The surface this nanobody covers on Killer protein, from Enterobacteriaceae, takes in the extended N-terminal segment, a short helix ending in a cluster of hydrophobic residues, one face of a second helix and the edge of a nearby strand. It offers a mix of nonpolar patches, charged side chains and exposed backbone.

Target sequence: MIMNFRHKGLRDLFLLGKTSGVIPTQVKRLRHRLAVIDAACCLADIDMPGYRLHPLSGDRDGIWAISVSGNWRITFEFVNGDAYILDYEDYH

Starting nanobody: EVQLVESGGGLVQPGGSLRLSCAASGFSFSDSHMSWVRQAPGKGLEWVATIVGNGSFSYYVDSVKGRFTISRDNAKKSLYLQMNSLRAEDTAVYYCARRSVVYGDYIFRNYFDHRGQGTLVTVSS

Predicted starting complex, target first:
């Protein structure tokens, strides 16, 4: 279950359905990915085709990432079925 | 005071339909992520469905997809669950639940912070 967000636009999309804080062409993908993360009880439930679920390393150890579109990712911590500190990032 | 009152439960035959209602008061309903959860006899709580604050998006546990529809009327401060093609395994007490979400900070905790007393749905021949 999603417990909190770092990114305000993702939070507003998830909580209120408000789209103004995210990239318009990614809204459908973000909604479905957020739904999958919220409904997940383990990491395997998030390992969907096209998501490219992977851990981050180094300074970001303990953080997971999934692809949204292009270089854009949702990042989060995942502990005992709960997702924390959801962020929305452009990787370069 | 936050109040959630469920209604619309009852006895129905397999394949039947029911519509559950939840009357909400004591909080900003349109700013709240709302859910239905259920508890079958002798089992823990199972999440069923969720709808975002403005009603534009909803999602469901796999076992009810295509059969159940969650909806809300923010003007009436009401949450609904339309249940079609009911099965014996849908027998449970159904609860309307508010998700508490606190933002503006880096780290905060969210969970279902309030639920009603429930309404019983029995699916039996």
């Amino acid at each position: 279950m999603i417990m909190n967000f770092r990114h305000k636009g993702l939070r507003d999309l998830f909580l209120l359905g408000k789209t103004s804080g995210v990239i318009p062409t990614q809204v459908k993908r973000l909604r479905h990915r957020l739904a999958v993360i919220d409904a997940a009880c383990c990491l395997a439930d998030i390992d969907m085709p096209g998501y490219r679920l992977h851990p981050l390393s180094g300074d970001r150890d303990g953080i997971w990432a999934i692809s949204v579109s292009g270089n854009w990712r949702i990042t989060f911590e995942f502990v005992n079925g709960d997702a924390y500190i959801l962020d929305y990032e452009d990787y370069h | 005071e936050v109040q959630l009152v469920e209604s619309g439960g009852g006895l129905v035959q397999p394949g039947g339909s029911l519509r559950l209602s939840c009357a909400a008061s004591g909080f900003s309903f349109s700013d709240s992520h709302m859910s239905w959860v259920r508890q079958a006899p002798g089992k823990g709580l199972e999440w069923v469905a969720t709808i975002v604050g403005n009603g534009s998006f909803s999602y469901y546990v796999d076992s009810v997809k295509g059969r159940f529809t969650i909806s809300r009327d923010n003007a009436k401060k009401s949450l609904y669950l339309q249940m079609n093609s009911l099965r014996a395994e849908d027998t449970a007490v159904y609860y309307c639940a508010r998700r508490s979400v606190v933002y503006g900070d880096y780290i905060f905790r969210n969970y279902f912070d309030h639920r009603g007393q429930g309404t019983l749905v029995t699916v039996s021949s």

Residues are numbered sequentially along each chain, without an antibody numbering scheme. Every structure and effect on binding here is a computed estimate, plausible but unmeasured.

## Design 1: V52N

With V52N in CDR2, predicted affinity is lower than for the starting nanobody. The valine rests against the target's L16 and G17, at the end of the short helix, and the asparagine variant cannot be placed reliably. A polar amide probably makes a poor partner for that nonpolar patch, so V52 stays.

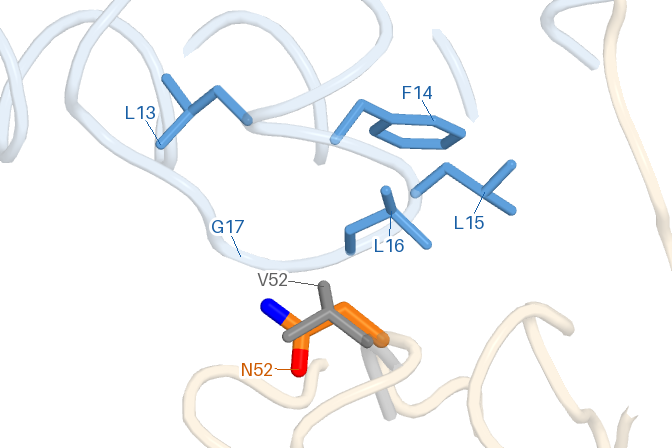
V52N beside target residues L13 to G17, with the old side chain gray, the new one orange and the target's residues blue. These views use one predicted model apiece and draw its polar contacts as dashes; some don't hold up in repeat predictions, and the text doesn't count them.

## Design 2: S32Y

S32Y in CDR1 gives a better predicted binder. The serine has no steady contact with the target, and the tyrosine only grazes its L15. Elsewhere, the binder's W47 gains contact with target M1 and its Y111 with target D82, while its V101 loses target L15. The benefit may therefore come from a small shift in how the nanobody sits. This becomes the best design so far, and Y32 carries forward.

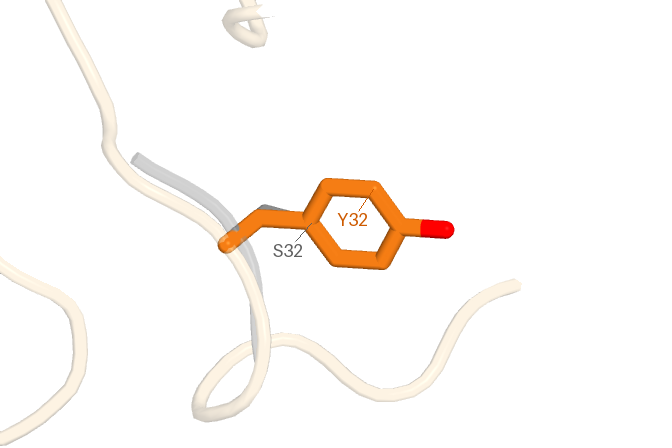
S32Y, with no target residue close enough to be drawn.

## Design 3: V52A/F112E

The modelled interface deteriorates sharply with V52A/F112E. Beforehand, V52 lies against the target's L16 and G17, and F112 in CDR3 against its M1; afterwards, the binding arrangement is uncertain. Both replacements remove hydrophobic surface and one adds a charge, so either could be responsible. Neither is kept.

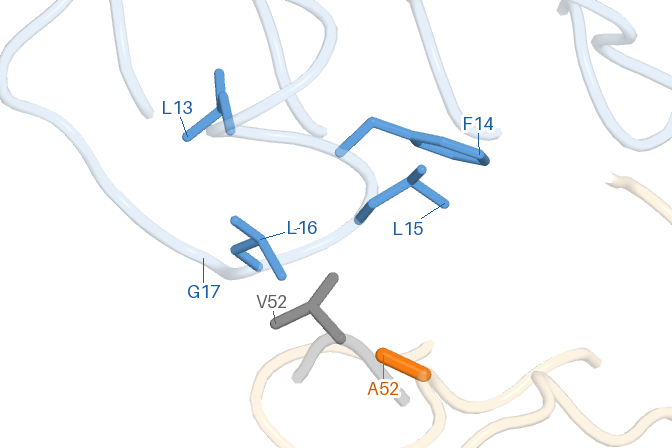
V52A with target residues L13 to G17.

## Design 4: R99K

R99K, a conservative replacement in CDR3, makes predicted affinity much lower. The arginine forms a salt bridge with target D38, hydrogen bonds to the backbone of target I2 and leans on target F14. With lysine, no dependable complex emerges. Positive charge alone seems insufficient: arginine's broad, flat guanidinium group can span partners that a compact amine may not reach together.

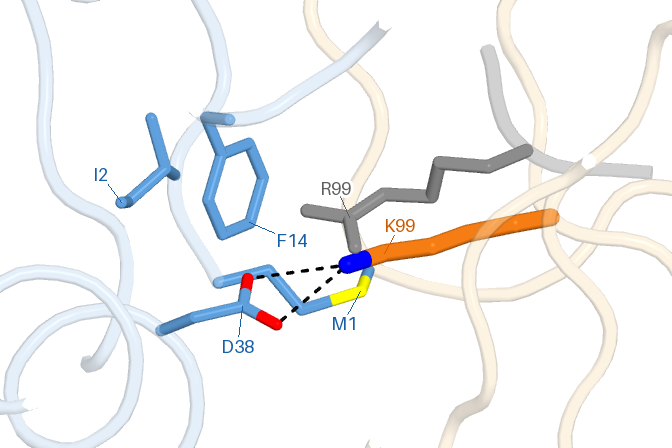
R99K among target residues M1, I2, F14 and D38.

## Design 5: Y59N

The Y59N design is a much poorer predicted binder. This CDR2 tyrosine lies across A35 and D38 on the target's second helix and hydrogen bonds to D38. The variant's position on the target is unresolved. Asparagine can also form hydrogen bonds, but it probably lacks the reach and surface of the ring.

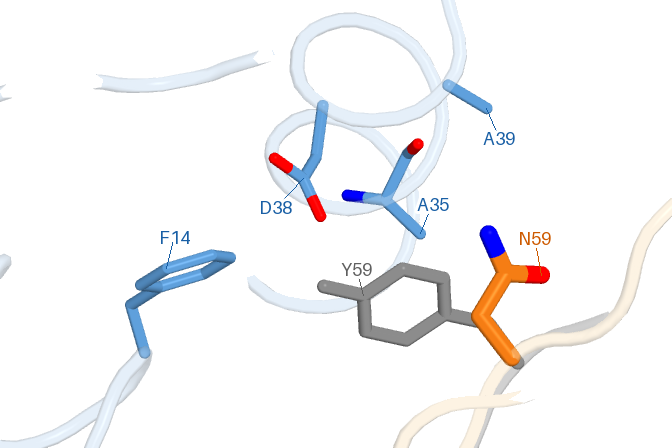
Y59N laid onto the earlier design's pose, near target F14, A35, D38 and A39.

## Design 6: Y103R

Predicted affinity is far lower after Y103R in CDR3. The tyrosine sits against the target's K8 and R11, whose long, positively charged side chains are good company for an aromatic ring. Arginine would bring like charges together, which may be why the prediction fails to settle on a bound arrangement.

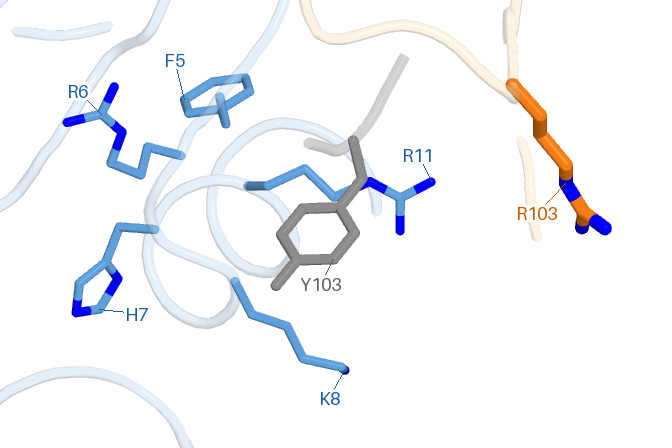
Y103R laid onto the earlier design's pose, near target R6, K8 and R11.

## Design 7: D31R

D31R reverses a charge in CDR1, and the modelled interface deteriorates badly. The aspartate only brushes target L16, yet the arginine variant has no reliable placement. So slight a contact does not explain so large an effect. The best design so far still carries S32Y alone.

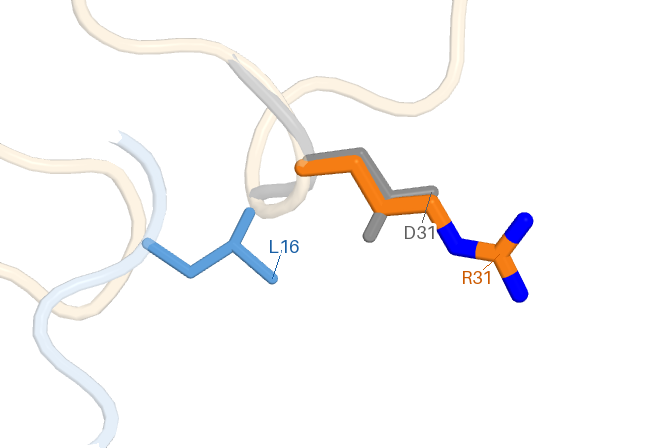
D31R laid onto the earlier design's pose, beside target L16.

## Design 8: V102G

V102G in CDR3 makes predicted affinity much higher. The valine only skims the target's M3, N4 and F5. Glycine instead forms backbone-to-backbone hydrogen bonds with M3 and F5, and its backbone also bonds to target R11. Its neighbours join in: the binder's V101 bonds through its backbone to R11 and regains target L15, while the backbone of binder G104 bonds to target N4.

Removing the side chain probably lets the loop approach and bend enough to pair with the N-terminal segment, much as adjacent strands do. S32Y/V102G is now the best design so far.

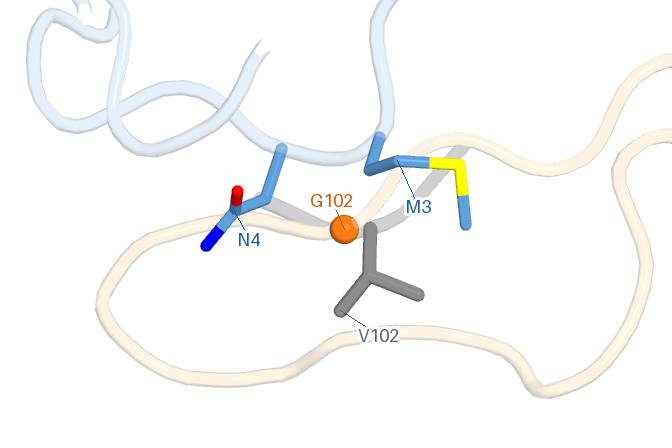
V102G next to target residues M3 and N4.

## Design 9: I107P

I107P, further along CDR3, yields a far poorer predicted binder. Isoleucine touches the target's M3, N4 and Y84. Proline keeps N4 and Y84 but gives up M3, and the bond from binder G102 to target R11 also disappears. Lost hydrophobic contact and proline's constraint on the backbone could both contribute.

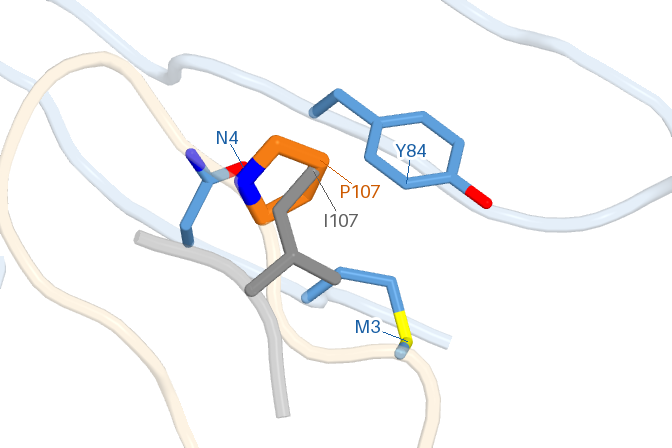
I107P with target residues M3, N4 and Y84.

## Design 10: Y59R

With Y59R, predicted affinity is much lower. An arginine might seem a natural partner for target D38, but no trustworthy complex is found once the tyrosine's contacts with target A35 and D38 are taken away. Together with Y59N, this suggests that the site favors a flat ring with a well-placed hydroxyl over a merely polar or positive group.

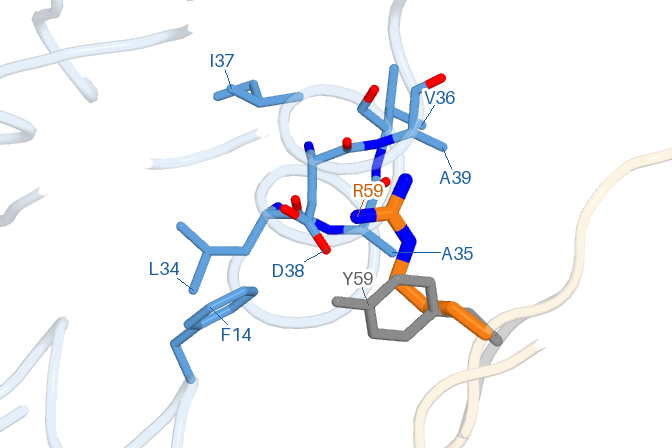
Y59R laid onto the earlier design's pose, near target F14 and L34 to A39.

## Design 11: H33F/N54V

The pair H33F/N54V makes the modelled interface deteriorate severely. In CDR1, H33 contacts the target's F14 and L15 and hydrogen bonds to the F14 backbone. In CDR2, the N54 side chain bonds to the backbone of target L16 and G17. Neither new side chain can make such bonds, and the variant's placement is uncertain. The effects of the two replacements cannot be separated here.

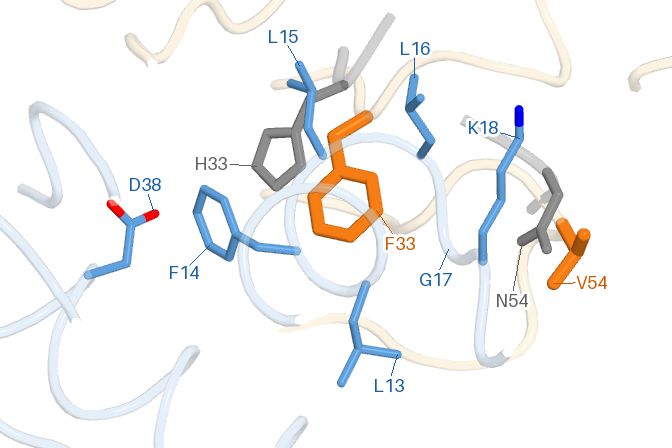
H33F/N54V with target residues L13 to K18 and D38.

## Design 12: F57E

F57E in CDR2 produces a much poorer predicted binder. The phenylalanine covers R31, H32 and A35 on the target's second helix. Glutamate could in principle pair with R31, but the variant finds no convincing fit. The ring's broad contact with the helix appears to be worth more than a possible salt bridge.

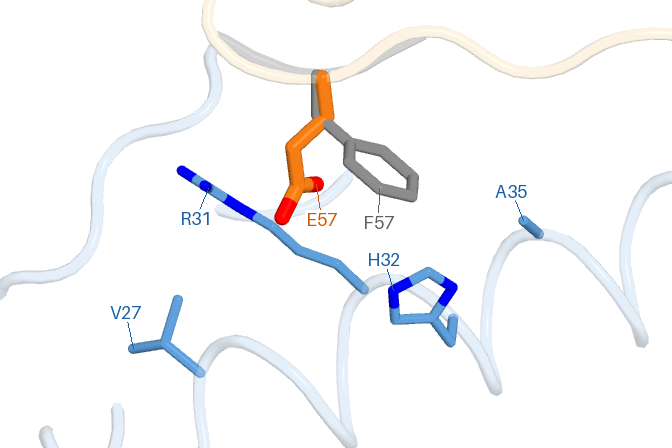
F57E laid onto the earlier design's pose, near target V27, R31, H32 and A35.

## Design 13: V101L

Predicted affinity is lower with V101L in CDR3. Valine nestles against the target's F5 and L15, with its backbone bonded to target R11. Leucine makes only glancing contact with R11 and L15, and the neighbouring binder G102 loses its own bond to R11. Both side chains are hydrophobic, so shape is the likely issue, with the longer leucine fitting less snugly.

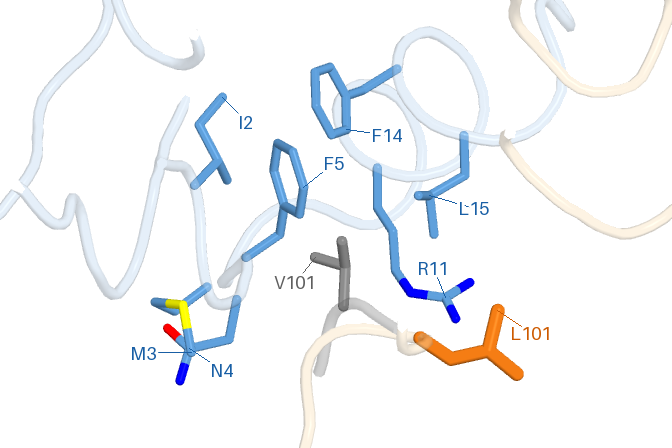
V101L among target residues including F5, R11, F14 and L15.

## Design 14: F57D/F112W

F57D/F112W is a far poorer predicted binder than the best design so far. The binder's F57 ordinarily lies on target R31, H32 and A35, and its F112 on target M1; the variant cannot be positioned with any certainty. The earlier F57E result makes aspartate a plausible culprit, leaving open whether tryptophan alone would be tolerated.

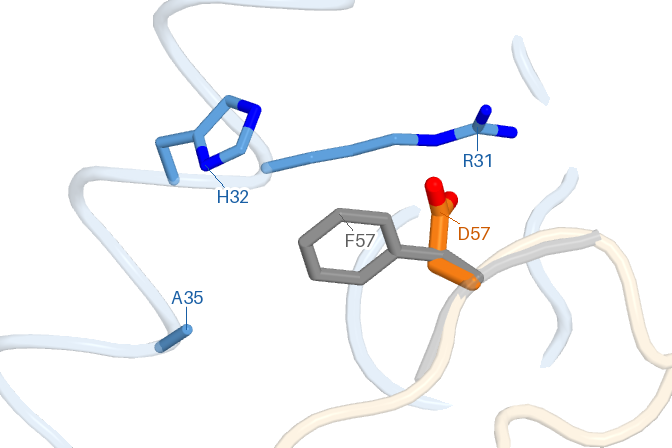
F57D laid onto the earlier design's pose, near target R31, H32 and A35.

## Design 15: G53Q/G104L

After G53Q/G104L, the modelled interface deteriorates greatly. Both glycines meet the target through their backbones: G53 in CDR2 bonds to target L15, and G104 in CDR3 to target N4 and F5. The variant has no well-defined binding mode. Bulky side chains may obstruct these close approaches or change the loops' shapes, at either position or both.

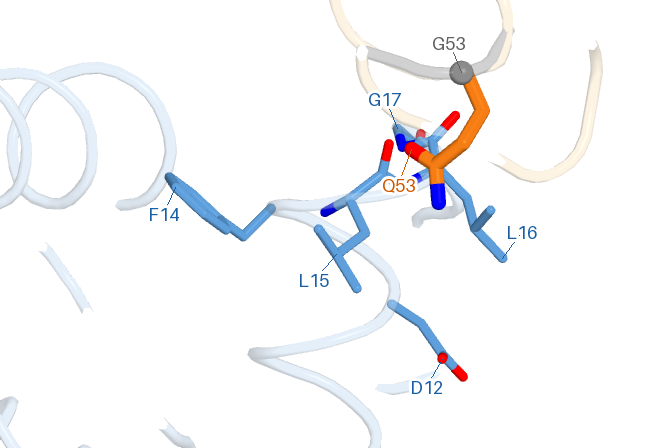
G53Q laid onto the earlier design's pose, near target D12 and F14 to G17.

## Design 16: D31Y/N54L

D31Y/N54L leaves predicted affinity much lower. Binder position 31 stays peripheral, with tyrosine just reaching target L15 as well as L16. At position 54, leucine keeps the backbone-to-backbone bond with target L16 and rests on L16 and K18, but loses asparagine's side-chain bonds to the L16 and G17 backbone. That loss is a reasonable suspect, although D31R warns against assuming that position 31 is harmless.

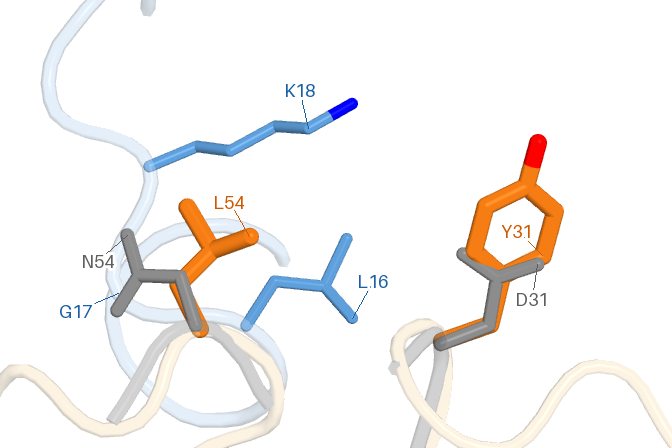
D31Y/N54L beside target residues L16, G17 and K18.

## Design 17: G53A

With G53A, predicted affinity is essentially unchanged. Alanine preserves the backbone bond to target L15 and adds contact with target L16, while binder G102 loses its bond to target R11. There seems to be room for a methyl group here, but no net benefit, so the best design so far keeps its glycine.

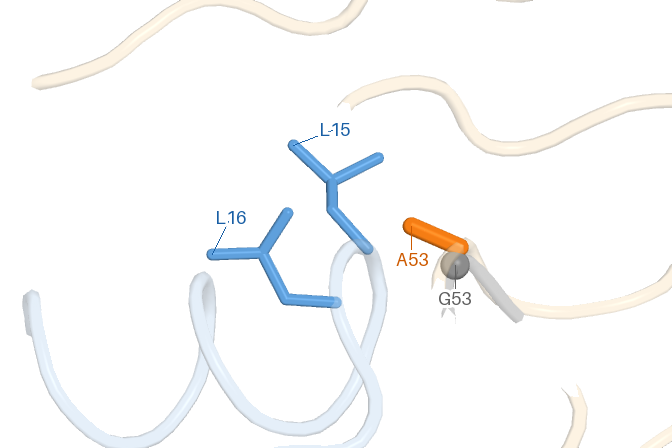
G53A next to target residues L15 and L16.

## Design 18: V52N

V52N, this time on the S32Y/V102G background, gives a much poorer predicted binder. Valine's firm contact with target L16 and G17 gives way to faint touches along L13 to G17 and at R31. The binder's R99 also loses contact with target F14. As in the first design, a polar side chain appears unable to do the valine's job.

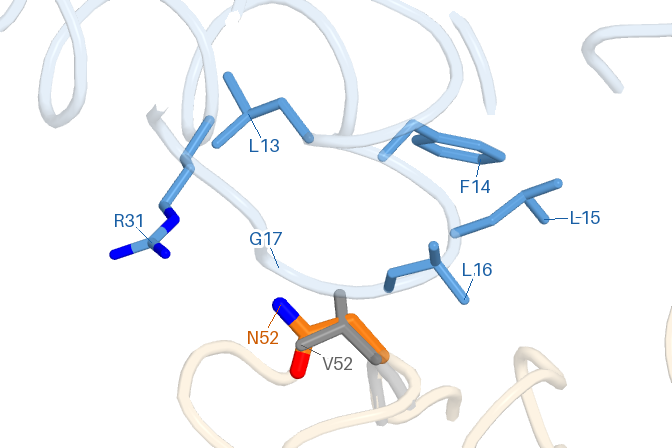
V52N with target residues L13 to G17 and R31.

## Design 19: H33A/F108P

The modelled interface improves with H33A/F108P. Alanine gives up histidine's hydrogen bond and contact with target F14, but stays against target L15 and forms a backbone-to-backbone bond with it. In CDR3, proline settles onto target M3, which phenylalanine hardly reaches. The binder's Y103 gains target R6, while its R99 loses target F14. Smaller residues may let both loops sit closer, though neither replacement can be credited alone. Both are kept.

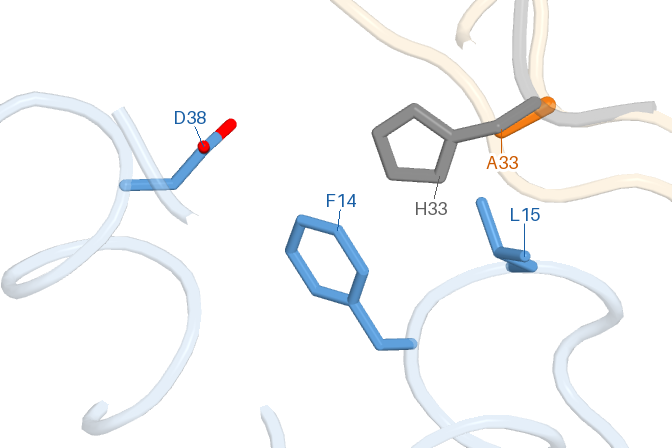
H33A with target residues F14, L15 and D38.

## The best design overall

Design 19 is the best of the series, carrying S32Y/H33A/V102G/F108P. Its predicted affinity is much higher than that of the starting nanobody, and its interface is modelled with confidence.

Final nanobody: EVQLVESGGGLVQPGGSLRLSCAASGFSFSDYAMSWVRQAPGKGLEWVATIVGNGSFSYYVDSVKGRFTISRDNAKKSLYLQMNSLRAEDTAVYYCARRSVGYGDYIPRNYFDHRGQGTLVTVSS

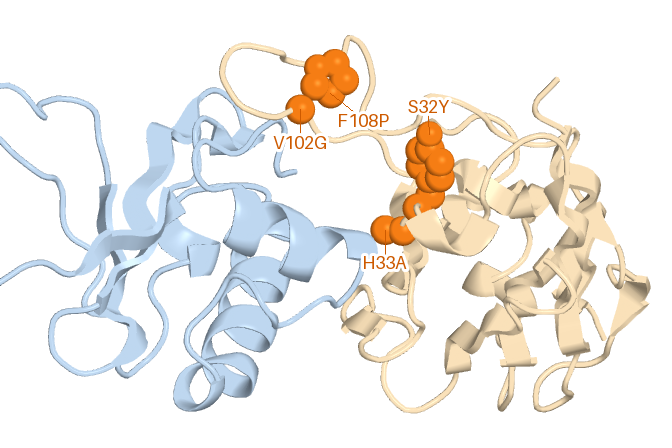
The whole final complex, with the target pale blue, the binder pale orange and the side chains that differ from the start as orange spheres.

## What this target wants from a binder

Along the target's N-terminal segment, the predictions favor close backbone pairing with CDR3. Glycine at binder position 102 gives the clearest gain, and G104 bonds to the same stretch. Around them, the favored side chains are a compact valine at 101, tyrosine at 103 against the target's basic R6, K8 and R11, and isoleucine at 107 against its M3, N4 and Y84. The binder's W47, P108, Y111 and F112 add cover over target M1 and M3.

At the end of the short helix, target L15 to G17, the predictions favor hydrophobic valine at binder position 52 and glycine or alanine at 53. The best design also has backbone-bonding N54 and a small A33, although these positions are only varied in pairs. Nearby, binder Y32 seems to help indirectly.

On the second helix, the preference is for aromatic rings at binder positions 57 and 59, with Y59 and R99 both engaging target D38. The predictions argue against trading those rings for complementary charges, substituting lysine at 99, putting arginine at 31 or 103, placing proline at 107, or adding bulk where the two backbones meet.